Target, superoxide dismutase from Euteleosteomorpha (possibly a single domain): MSRRESPPPPPPPPQLLGGQRGECEDRPERAEPLSDAEREIIQDTWGHVYKSCEDVGVSVLIRFFINFPSAKQYFSQFRDMDDPEEMEQNSQLRQHACRVMNALNTVVENLNDPEKVSSVLALVGKAHALKHKVEPIYFKILCGVILEVLSEDFPDYFPAEVQVVWVKLMGALYWHVTGAYTEAGWLQVSSSAV

Starting design, an 85-residue minibinder: NLEELFEEYAEKLEEIFEDFLEKGGDDEELMEAFFDAAMEFYDELEDISDDDDEAWDIFFEFLKIFVDLRSEFKKKKKERRKRRQ

Co-folded model of the target and the binder:
Amino acid sequence: MSRRESPPPPPPPPQLLGGQRGECEDRPERAEPLSDAEREIIQDTWGHVYKSCEDVGVSVLIRFFINFPSAKQYFSQFRDMDDPEEMEQNSQLRQHACRVMNALNTVVENLNDPEKVSSVLALVGKAHALKHKVEPIYFKILCGVILEVLSEDFPDYFPAEVQVVWVKLMGALYWHVTGAYTEAGWLQVSSSAV
Amino acid sequence: NLEELFEEYAEKLEEIFEDFLEKGGDDEELMEAFFDAAMEFYDELEDISDDDDEAWDIFFEFLKIFVDLRSEFKKKKKERRKRRQ
């Protein structure tokens, strides 16, 4: 079953996938580990943000779709929606915004267990690569949009020191997702080898 | 229905978990079996549900079970090493 073809621009040829197994085995937690103090900063600041998670998530999605409208290609119900006021009032968009924020909340709740964080992000990444065929760059863009919204809407909780830690977290998230995409492309190429 | 499908696959994960504890499989093999079950579950969710958002929500809850069982497997593996003291 599993034929999930969205019509994005075709990616370049997958020569990277064909030549490399990635001998990194199962050592994911050393790629930019957060210190105990840094994890505490994330958890404390996230607690303030999450009180308003629906509205924050809506602001994130609106900015994401307005500034990067090609991202809407993956969302049939938002594809023709261009008016930010319509977006803000749309119940399906608000529900999706909550899903984005709840996924991030799951990561933050498990920050003290790096293997759980790695497992969650690997599964989310592989599902998007294999089922939804979403270009991985959109995860990086979304992370940047999240940081912009948090910094602008909660300036008292996001001084420069806090922003540096959140940038580090977002880099780690993207690193895990791209690793999952590499594995998914390798497995996909191998299983369809003829 | 969706609730019955969820329970079916949650039981499948627990069966895989118990089989690996008894037979002595490693973490990588467990993860592979868990991942295969999770993708099969998602395929069936998409066949039953007309709403992709609903299927994703259910799949995301399932992943939490997945992650918790892997963590428990690693704990039991560490407990077996301690018994060698």
């Amino acid at each position: 079953m599993s034929r999930r073809e969205s019509p994005p621009p075709p990616p370049p040829p997958p020569q990277l996938l064909g030549g490399q197994r990635g001998e990194c085995e199962d050592r994911p937690e050393r790629a930019e580990p957060l210190s105990d103090a840094e994890r505490e900063i994330i958890q404390d600041t996230w607690g303030h943000v999450y009180k308003s998670c629906e509205d924050v998530g809506v602001s994130v999605l609106i900015r994401f779709f307005i500034n990067f409208p090609s991202a809407k290609q993956y969302f049939s119900q938002f594809r023709d929606m261009d008016d930010p006021e319509e977006m803000e009032q749309n119940s399906q968009l608000r529900q999706h915004a909550c899903r984005v924020m709840n996924a991030l909340n799951t990561v933050v709740e498990n920050l003290n267990d790096p293997e759980k964080v790695s497992s969650v992000l690997a599964l989310v990444g592989k599902a998007h690569a294999l089922k939804h065929k979403v270009e991985p760059i959109y995860f990086k863009i979304l992370c940047g949009v999240i940081l912009e919204v948090l910094s602008e809407d909660f300036p008292d909780y996001f001084p420069a020191e806090v922003q540096v830690v959140w940038v580090k977290l977002m880099g780690a998230l993207y690193w895990h997702v791209t690793g999952a995409y590499t594995e998914a492309g390798w497995l996909q190429v191998s299983s369809s080898a003829v | 229905n969706l609730e019955e499908l969820f329970e079916e696959y949650a039981e499948k994960l627990e069966e895989i978990f118990e089989d690996f504890l008894e037979k002595g499989g490693d973490d990588e093999e467990l993860m592979e079996a868990f991942f295969d079950a999770a993708m099969e579950f998602y395929d069936e969710l998409e066949d039953i549900s007309d709403d992709d958002d609903e299927a994703w929500d259910i799949f995301f809850e399932f992943l939490k079970i997945f992650v918790d069982l892997r963590s428990e497997f690693k704990k039991k593996k560490k407990e077996r090493r301690k018994r060698r003291q």

The site was a mostly helical surface of the target, with a largely nonpolar center (A103, T106, V120, L123, V124 and A127) and a charged rim (R99, E115, K116 and K131). The binder covered the center mainly with W56, F59, F60, L63, F66 and V67 from helix 3, joined by F35 from helix 2. At the rim, binder D53 and D57 paired with target R99, D43 with target K131, D68 with target K116, and K74 with target E115. All structures and binding outcomes described here were computed, not measured.

Round 1 made the replacement F66L in helix 3, and predicted binding was improved. Leucine rested against target L123, as phenylalanine had. New contacts appeared elsewhere, between binder M31 and target L123, binder Y42 and target H132, and binder F60 and target V120. The smaller side chain may have let both helices settle more closely onto the surface. This design became the running best.

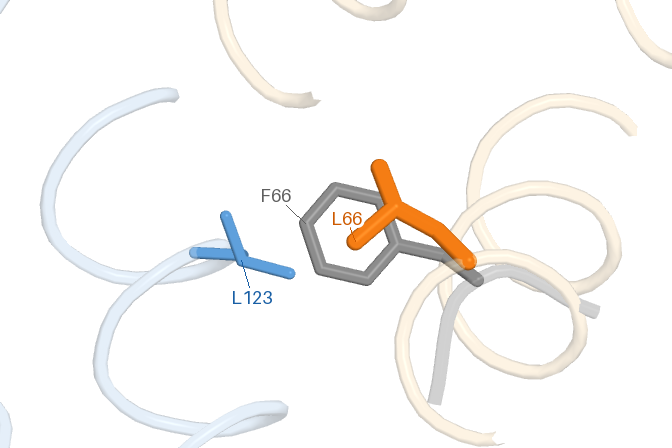
F66L beside target L123, with the old side chain in gray, the new one in orange and the target in blue. Dashes in these pictures mark polar contacts in a single prediction; the text counts only contacts that most of the models share.

Round 2 combined D26S/Y42E/K64V/L66I and was far inferior by the score. In helix 2, Y42 had lain against target K131 and H132 and hydrogen-bonded to the histidine, whereas glutamate offered only a salt bridge to K131. Binder W56 also lost target V124 and gained R99. Loop position 26 had no stable contact either way, position 64 still only grazed the target, and I66 stayed against target L123. Losing the tyrosine's broad ring and hydrogen bond was a plausible cause, though it was not tested alone. The set was discarded.

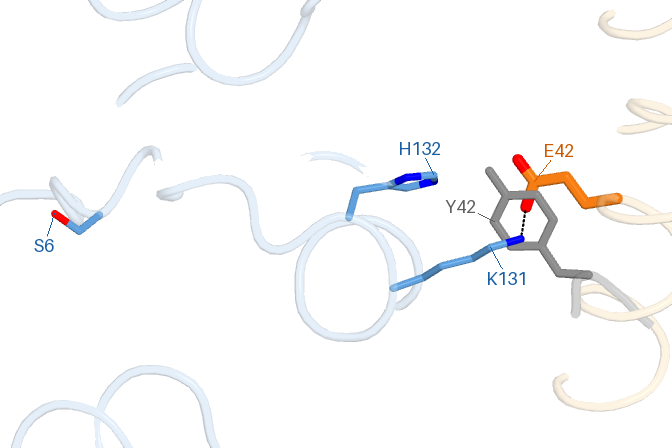
Y42E with target S6, K131 and H132.

In round 3, W56Y in helix 3 reduced predicted binding. Tryptophan had spanned target V124 and H128, while the smaller tyrosine reached only H128. The lost nonpolar coverage probably carried a cost when nothing else changed to offset it, and the running best kept W56.

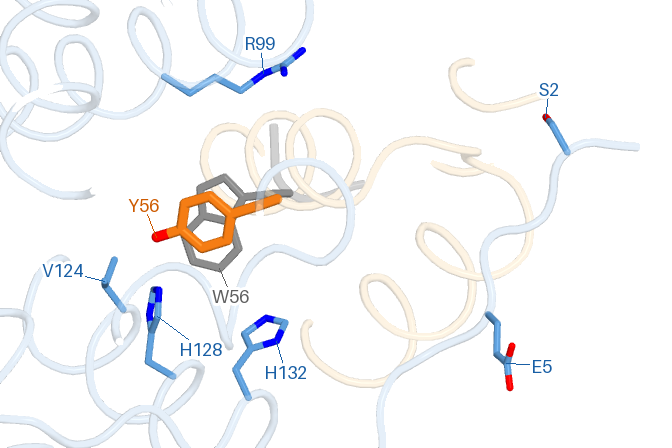
W56Y among target residues including R99, V124, H128 and H132.

Round 4 tried L21V in helix 1, which left predicted binding essentially unchanged. Neither side chain made a lasting contact with the target. Binder M39 lost its contact with target A127, without evident consequence. The replacement was not kept.

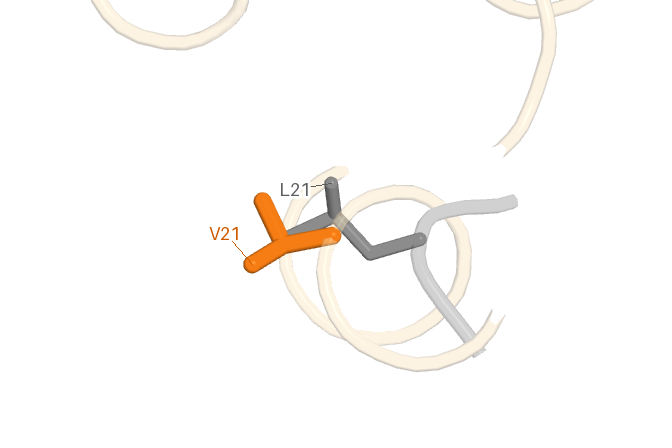
L21V, with no target residue near enough to be drawn.

K77M, in round 5, was also about level by the score. This position lay toward the end of helix 3, and neither lysine nor methionine engaged the target, so the added nonpolar surface had no partner there. A new contact between binder W56 and target R99 brought no clear benefit, and K77 stayed.

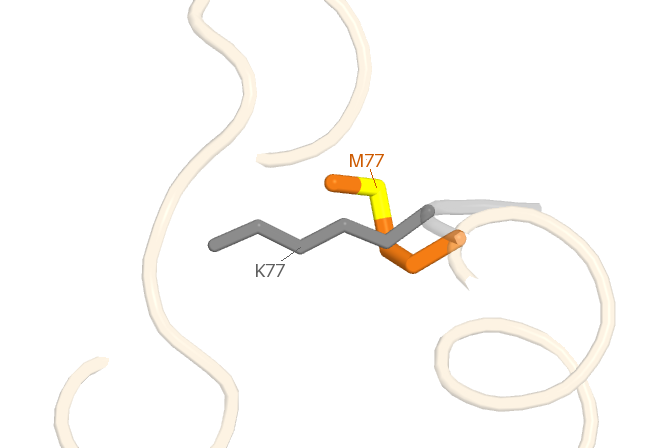
K77M, with no target residue close enough to appear.

Round 6 introduced L66H, which was expected to reduce affinity. Histidine still met target L123, but binder F60 lost the contact with target V120 that it had gained in round 1. A polar ring is a poor match for a leucine, and both rings seen at binder position 66 had now scored below L66, suggesting a preference for an aliphatic side chain. The running best was retained.

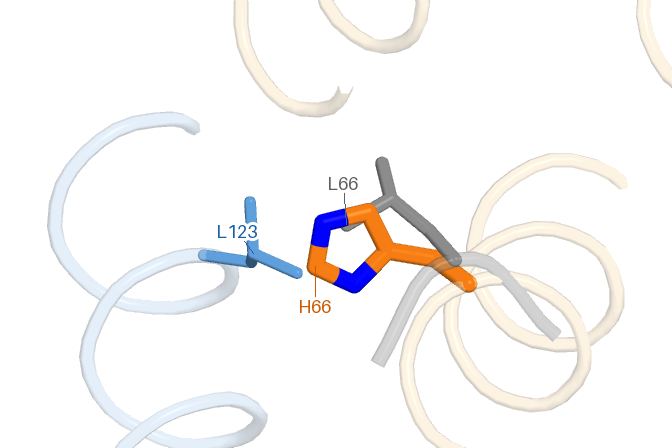
L66H next to target L123.

With W56S/D57Y/L63Y/D68Q in round 7, predicted binding was greatly reduced. The variant could not be placed reliably on the target, so its contacts were unknown. In the running best, these helix 3 positions had supplied both packing and charge pairing: W56 covered target V124 and H128, L63 touched target L123, and D57 and D68 formed salt bridges to target R99 and K116, respectively. Disturbing so much of the helix at once probably removed too much support, but no single replacement could be blamed. None was carried forward.

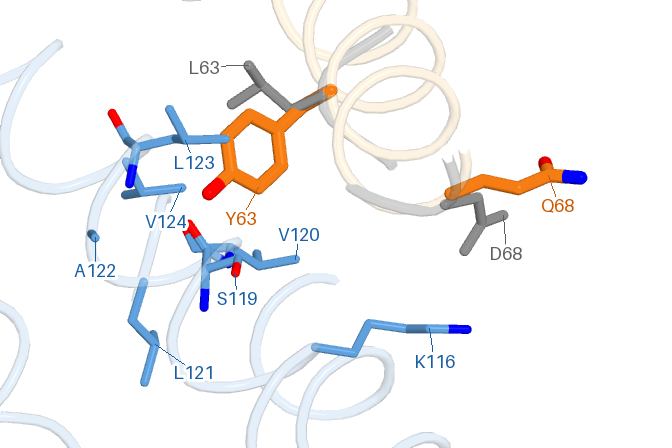
L63Y and D68Q, laid onto the earlier design's pose, with target residues including K116, S119, V120, L123 and V124.

Round 8 paired V67A/L69K in helix 3 and was superior by the score. V67 had pressed against target K116, S119 and V120, which alanine only brushed. Binder D68 meanwhile gained packing contact with target K116. Position 69 made no stable target contact as either leucine or lysine. A smaller residue at 67 may have eased the approach of the helix, or lysine may have suited the acidic binder better at 69, but the two effects were not separated. Both replacements entered the running best.

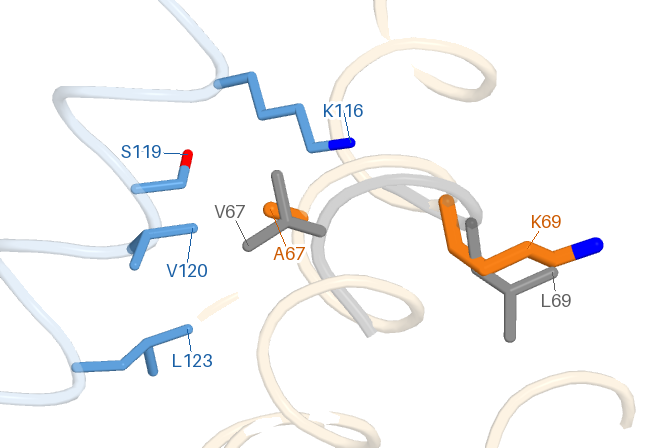
V67A/L69K with target K116, S119, V120 and L123.

Round 9 tested M31Y/E46D in helix 2, and predicted binding was reduced. M31 had touched target S119 and L123, while tyrosine kept only L123. At binder position 46, aspartate preserved the glutamate's salt bridge to target K131. The contacts therefore pointed toward position 31, where a rigid ring might follow the surface less well than a flexible methionine. The pair was set aside.

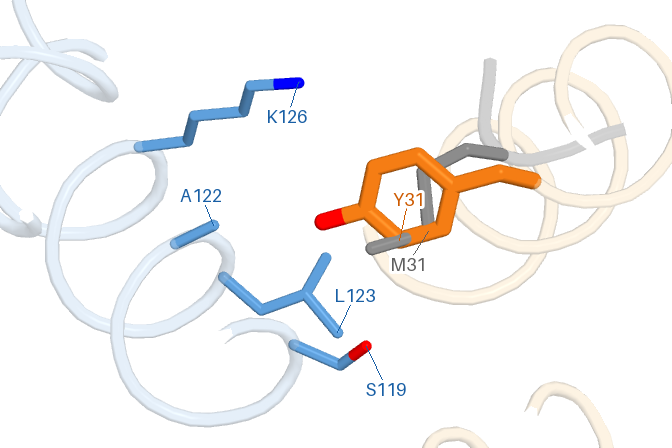
M31Y near target S119, A122, L123 and K126.

The round 10 replacement, F35L in helix 2, was inferior by the score. Phenylalanine had stretched across target L123, K126 and L130, and leucine fell short of L130. These residues lie on successive turns of a target helix, a strip that the larger aromatic side chain probably covered better. F35 was retained.

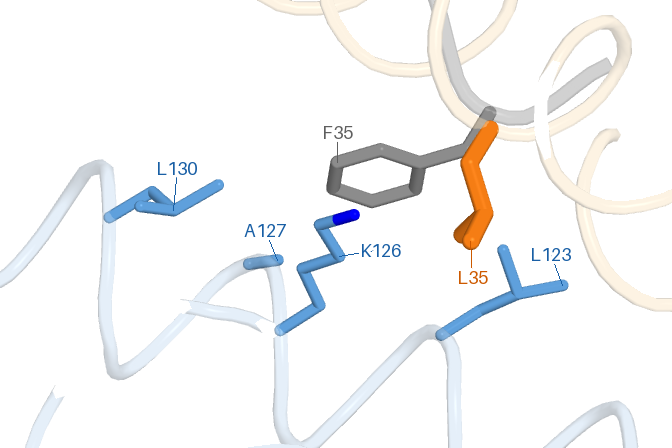
F35L facing target L123, K126, A127 and L130.

Round 11 brought D53H/K64W to helix 3, with no appreciable change in predicted binding. H53 stayed against target R99 but exchanged the salt bridge for a hydrogen bond. Where K64 had touched target T106, tryptophan also reached target V107, N110, K116, V117 and V120. However, packing was lost between binder D68 and target K116 and between binder K74 and target E115. Gains and losses may have cancelled, or the wider footprint may simply have added little. Neither replacement was adopted.

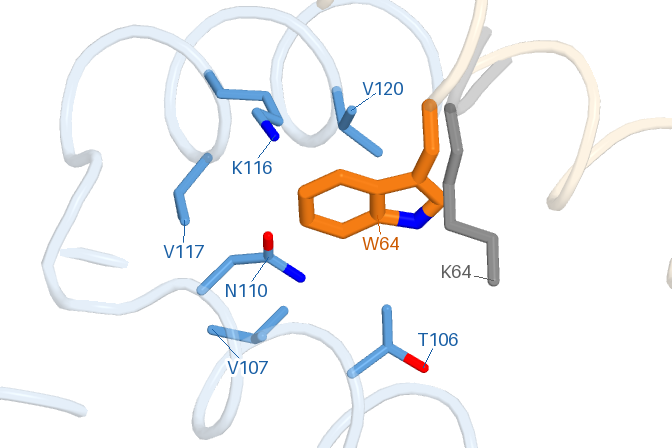
K64W with target T106, V107, N110, K116, V117 and V120.

In round 12, E46D alone left predicted binding about the same. Either acid formed the salt bridge to target K131, so side-chain length appeared to matter little here. This also made M31Y the likely source of the loss in round 9. The running best kept E46.

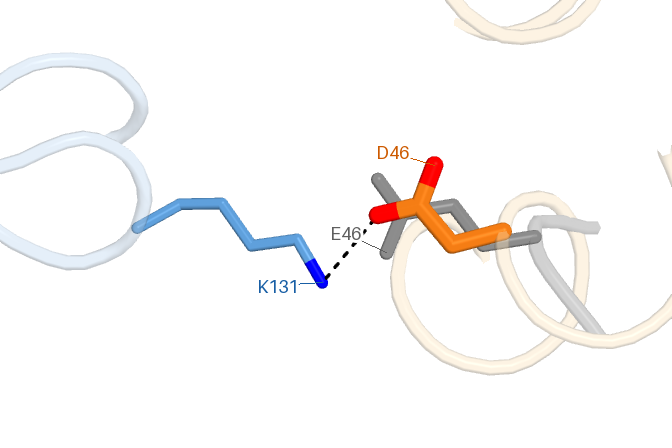
E46D opposite target K131.

Round 13 made L63I in helix 3, a replacement expected to enhance affinity. Both isomers contacted target L123, and the differences appeared around helix 2. Binder A38 gained target L123 as M31 lost it, binder F35 gained target A122 and lost L130, and binder D27 came near the like-charged target E115. Moving the branch point closer to the backbone may have adjusted how the helices sat, but these mixed changes did not clearly explain the gain. They did suggest that reaching target L130 was not the whole value of F35. I63 joined the running best.

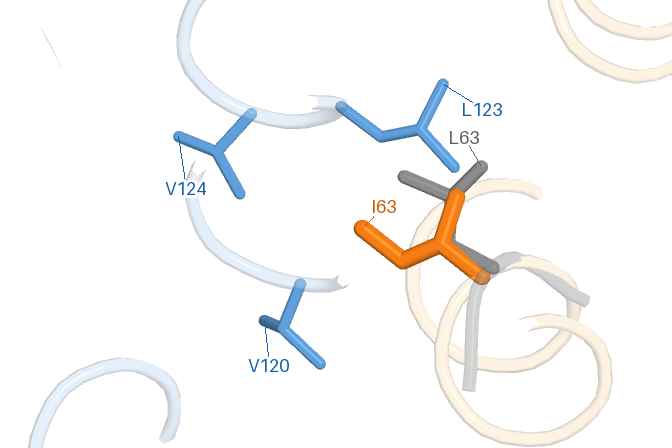
L63I beside target V120, L123 and V124.

M39Q in round 14 reduced predicted binding. From helix 2, methionine had nestled among target K126, A127, L130 and K131, whereas glutamine only skimmed L130. Binder A38 also lost target L123. Although similar in length, the polar amide was probably ill suited to a patch formed by alanine, leucine and the hydrocarbon stems of lysines. M39 stayed.

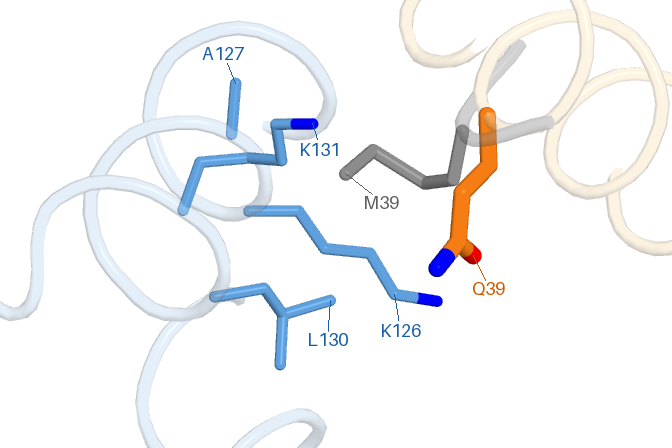
M39Q among target K126, A127, L130 and K131.

Round 15 combined D57Y/F60W in helix 3 and was expected to reduce affinity sharply. Y57 still lay against target R99 but could not form the salt bridge. W60 touched the same target residues as F60, namely A103, T106, V120 and V124, so its extra bulk found no new partner. In helix 2, binder M39 lost target K126 and L130 and binder Y42 lost target A127, while binder M31 gained target S119. Crowding at the center may have shifted the binder, but that could not be separated from the change at 57. Both replacements were dropped.

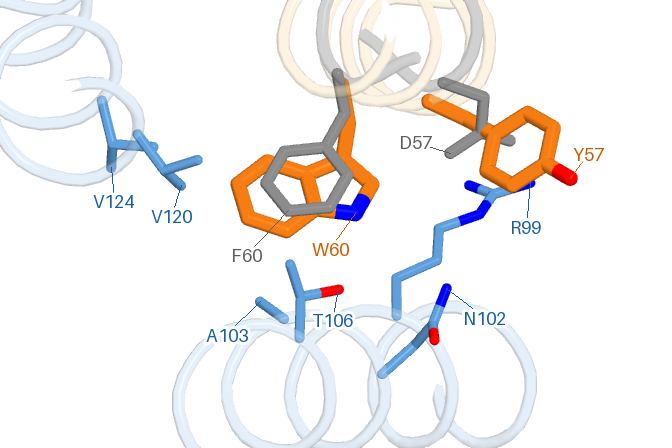
D57Y/F60W with target R99, N102, A103, T106, V120 and V124.

Round 16 applied W56Y/D57N/L66I/S71K along helix 3, and predicted binding was improved. W56 had contacted target V124, A127 and H128, while Y56 lay against target R99 and H128. N57 gave up the salt bridge to target R99, only lightly touching it and Q95. I66 kept target L123, and K71 turned the serine's hydrogen bond with target D113, in a loop, into a salt bridge. Elsewhere, binder M31, F35 and D53 gained target L123, L130 and Q95, respectively, while binder F35, A38 and M39 lost target A122, L123 and K126.

The new charge pair may have helped, but no replacement could be credited individually. W56Y had been unfavorable alone in round 3, so its cost was either outweighed here or altered by its new neighbors. All four replacements were carried forward.

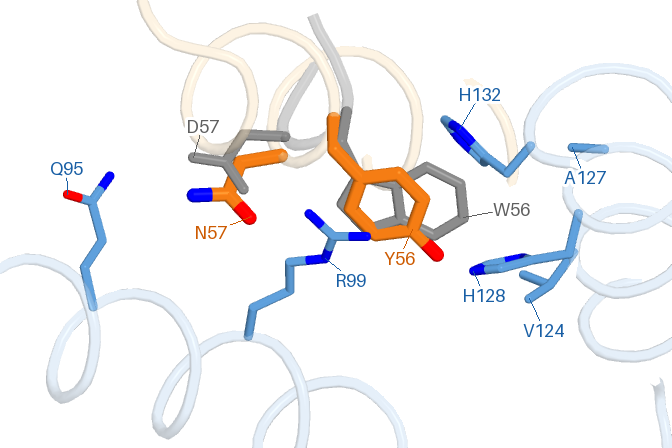
W56Y and D57N with target Q95, R99, V124, A127, H128 and H132.

The round 16 design was the best overall. It differed from the start by W56Y/D57N/L63I/F66I/V67A/L69K/S71K, was far superior to it by the score, and had a confidently predicted interface.

Final design: NLEELFEEYAEKLEEIFEDFLEKGGDDEELMEAFFDAAMEFYDELEDISDDDDEAYNIFFEFIKIIADKRKEFKKKKKERRKRRQ

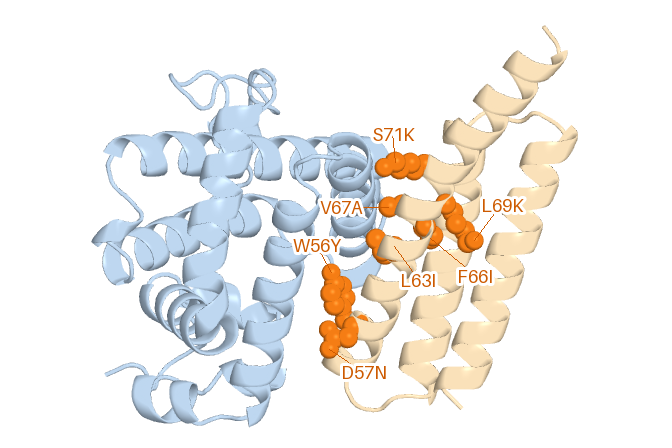
The whole final complex, with the target in pale blue, the binder in pale orange and the side chains that differ from the start as orange spheres.

For this target, the predictions favored closely fitted nonpolar side chains over the helix running from target V120 to L130. On binder helix 2, that meant an aromatic F35, a nonpolar M39 and probably a flexible M31. On helix 3, it meant F60 over the center, isoleucine at 63, and leucine or isoleucine at 66 against target L123. A small A67 was favored together with K69. Binder position 56 was aromatic in every running best, with tryptophan preferred in the direct comparison and tyrosine accepted in combination.

Around that center, the favored design held binder Y42 against target H132 and hydrogen-bonded binder R70 to target S119. It also matched the charged rim, with binder acids at 43 and 46 for target K131, at 53 for target R99 and at 68 for target K116, and binder lysines at 71 and 74 for target D113 and E115. The predictions disfavored the polar replacements M39Q and L66H and the smaller F35L, and most strongly the combinations containing Y42E, D57Y/F60W or W56S/D57Y/L63Y/D68Q. Single replacements away from the interface, at binder positions 21 and 77, offered no predicted gain.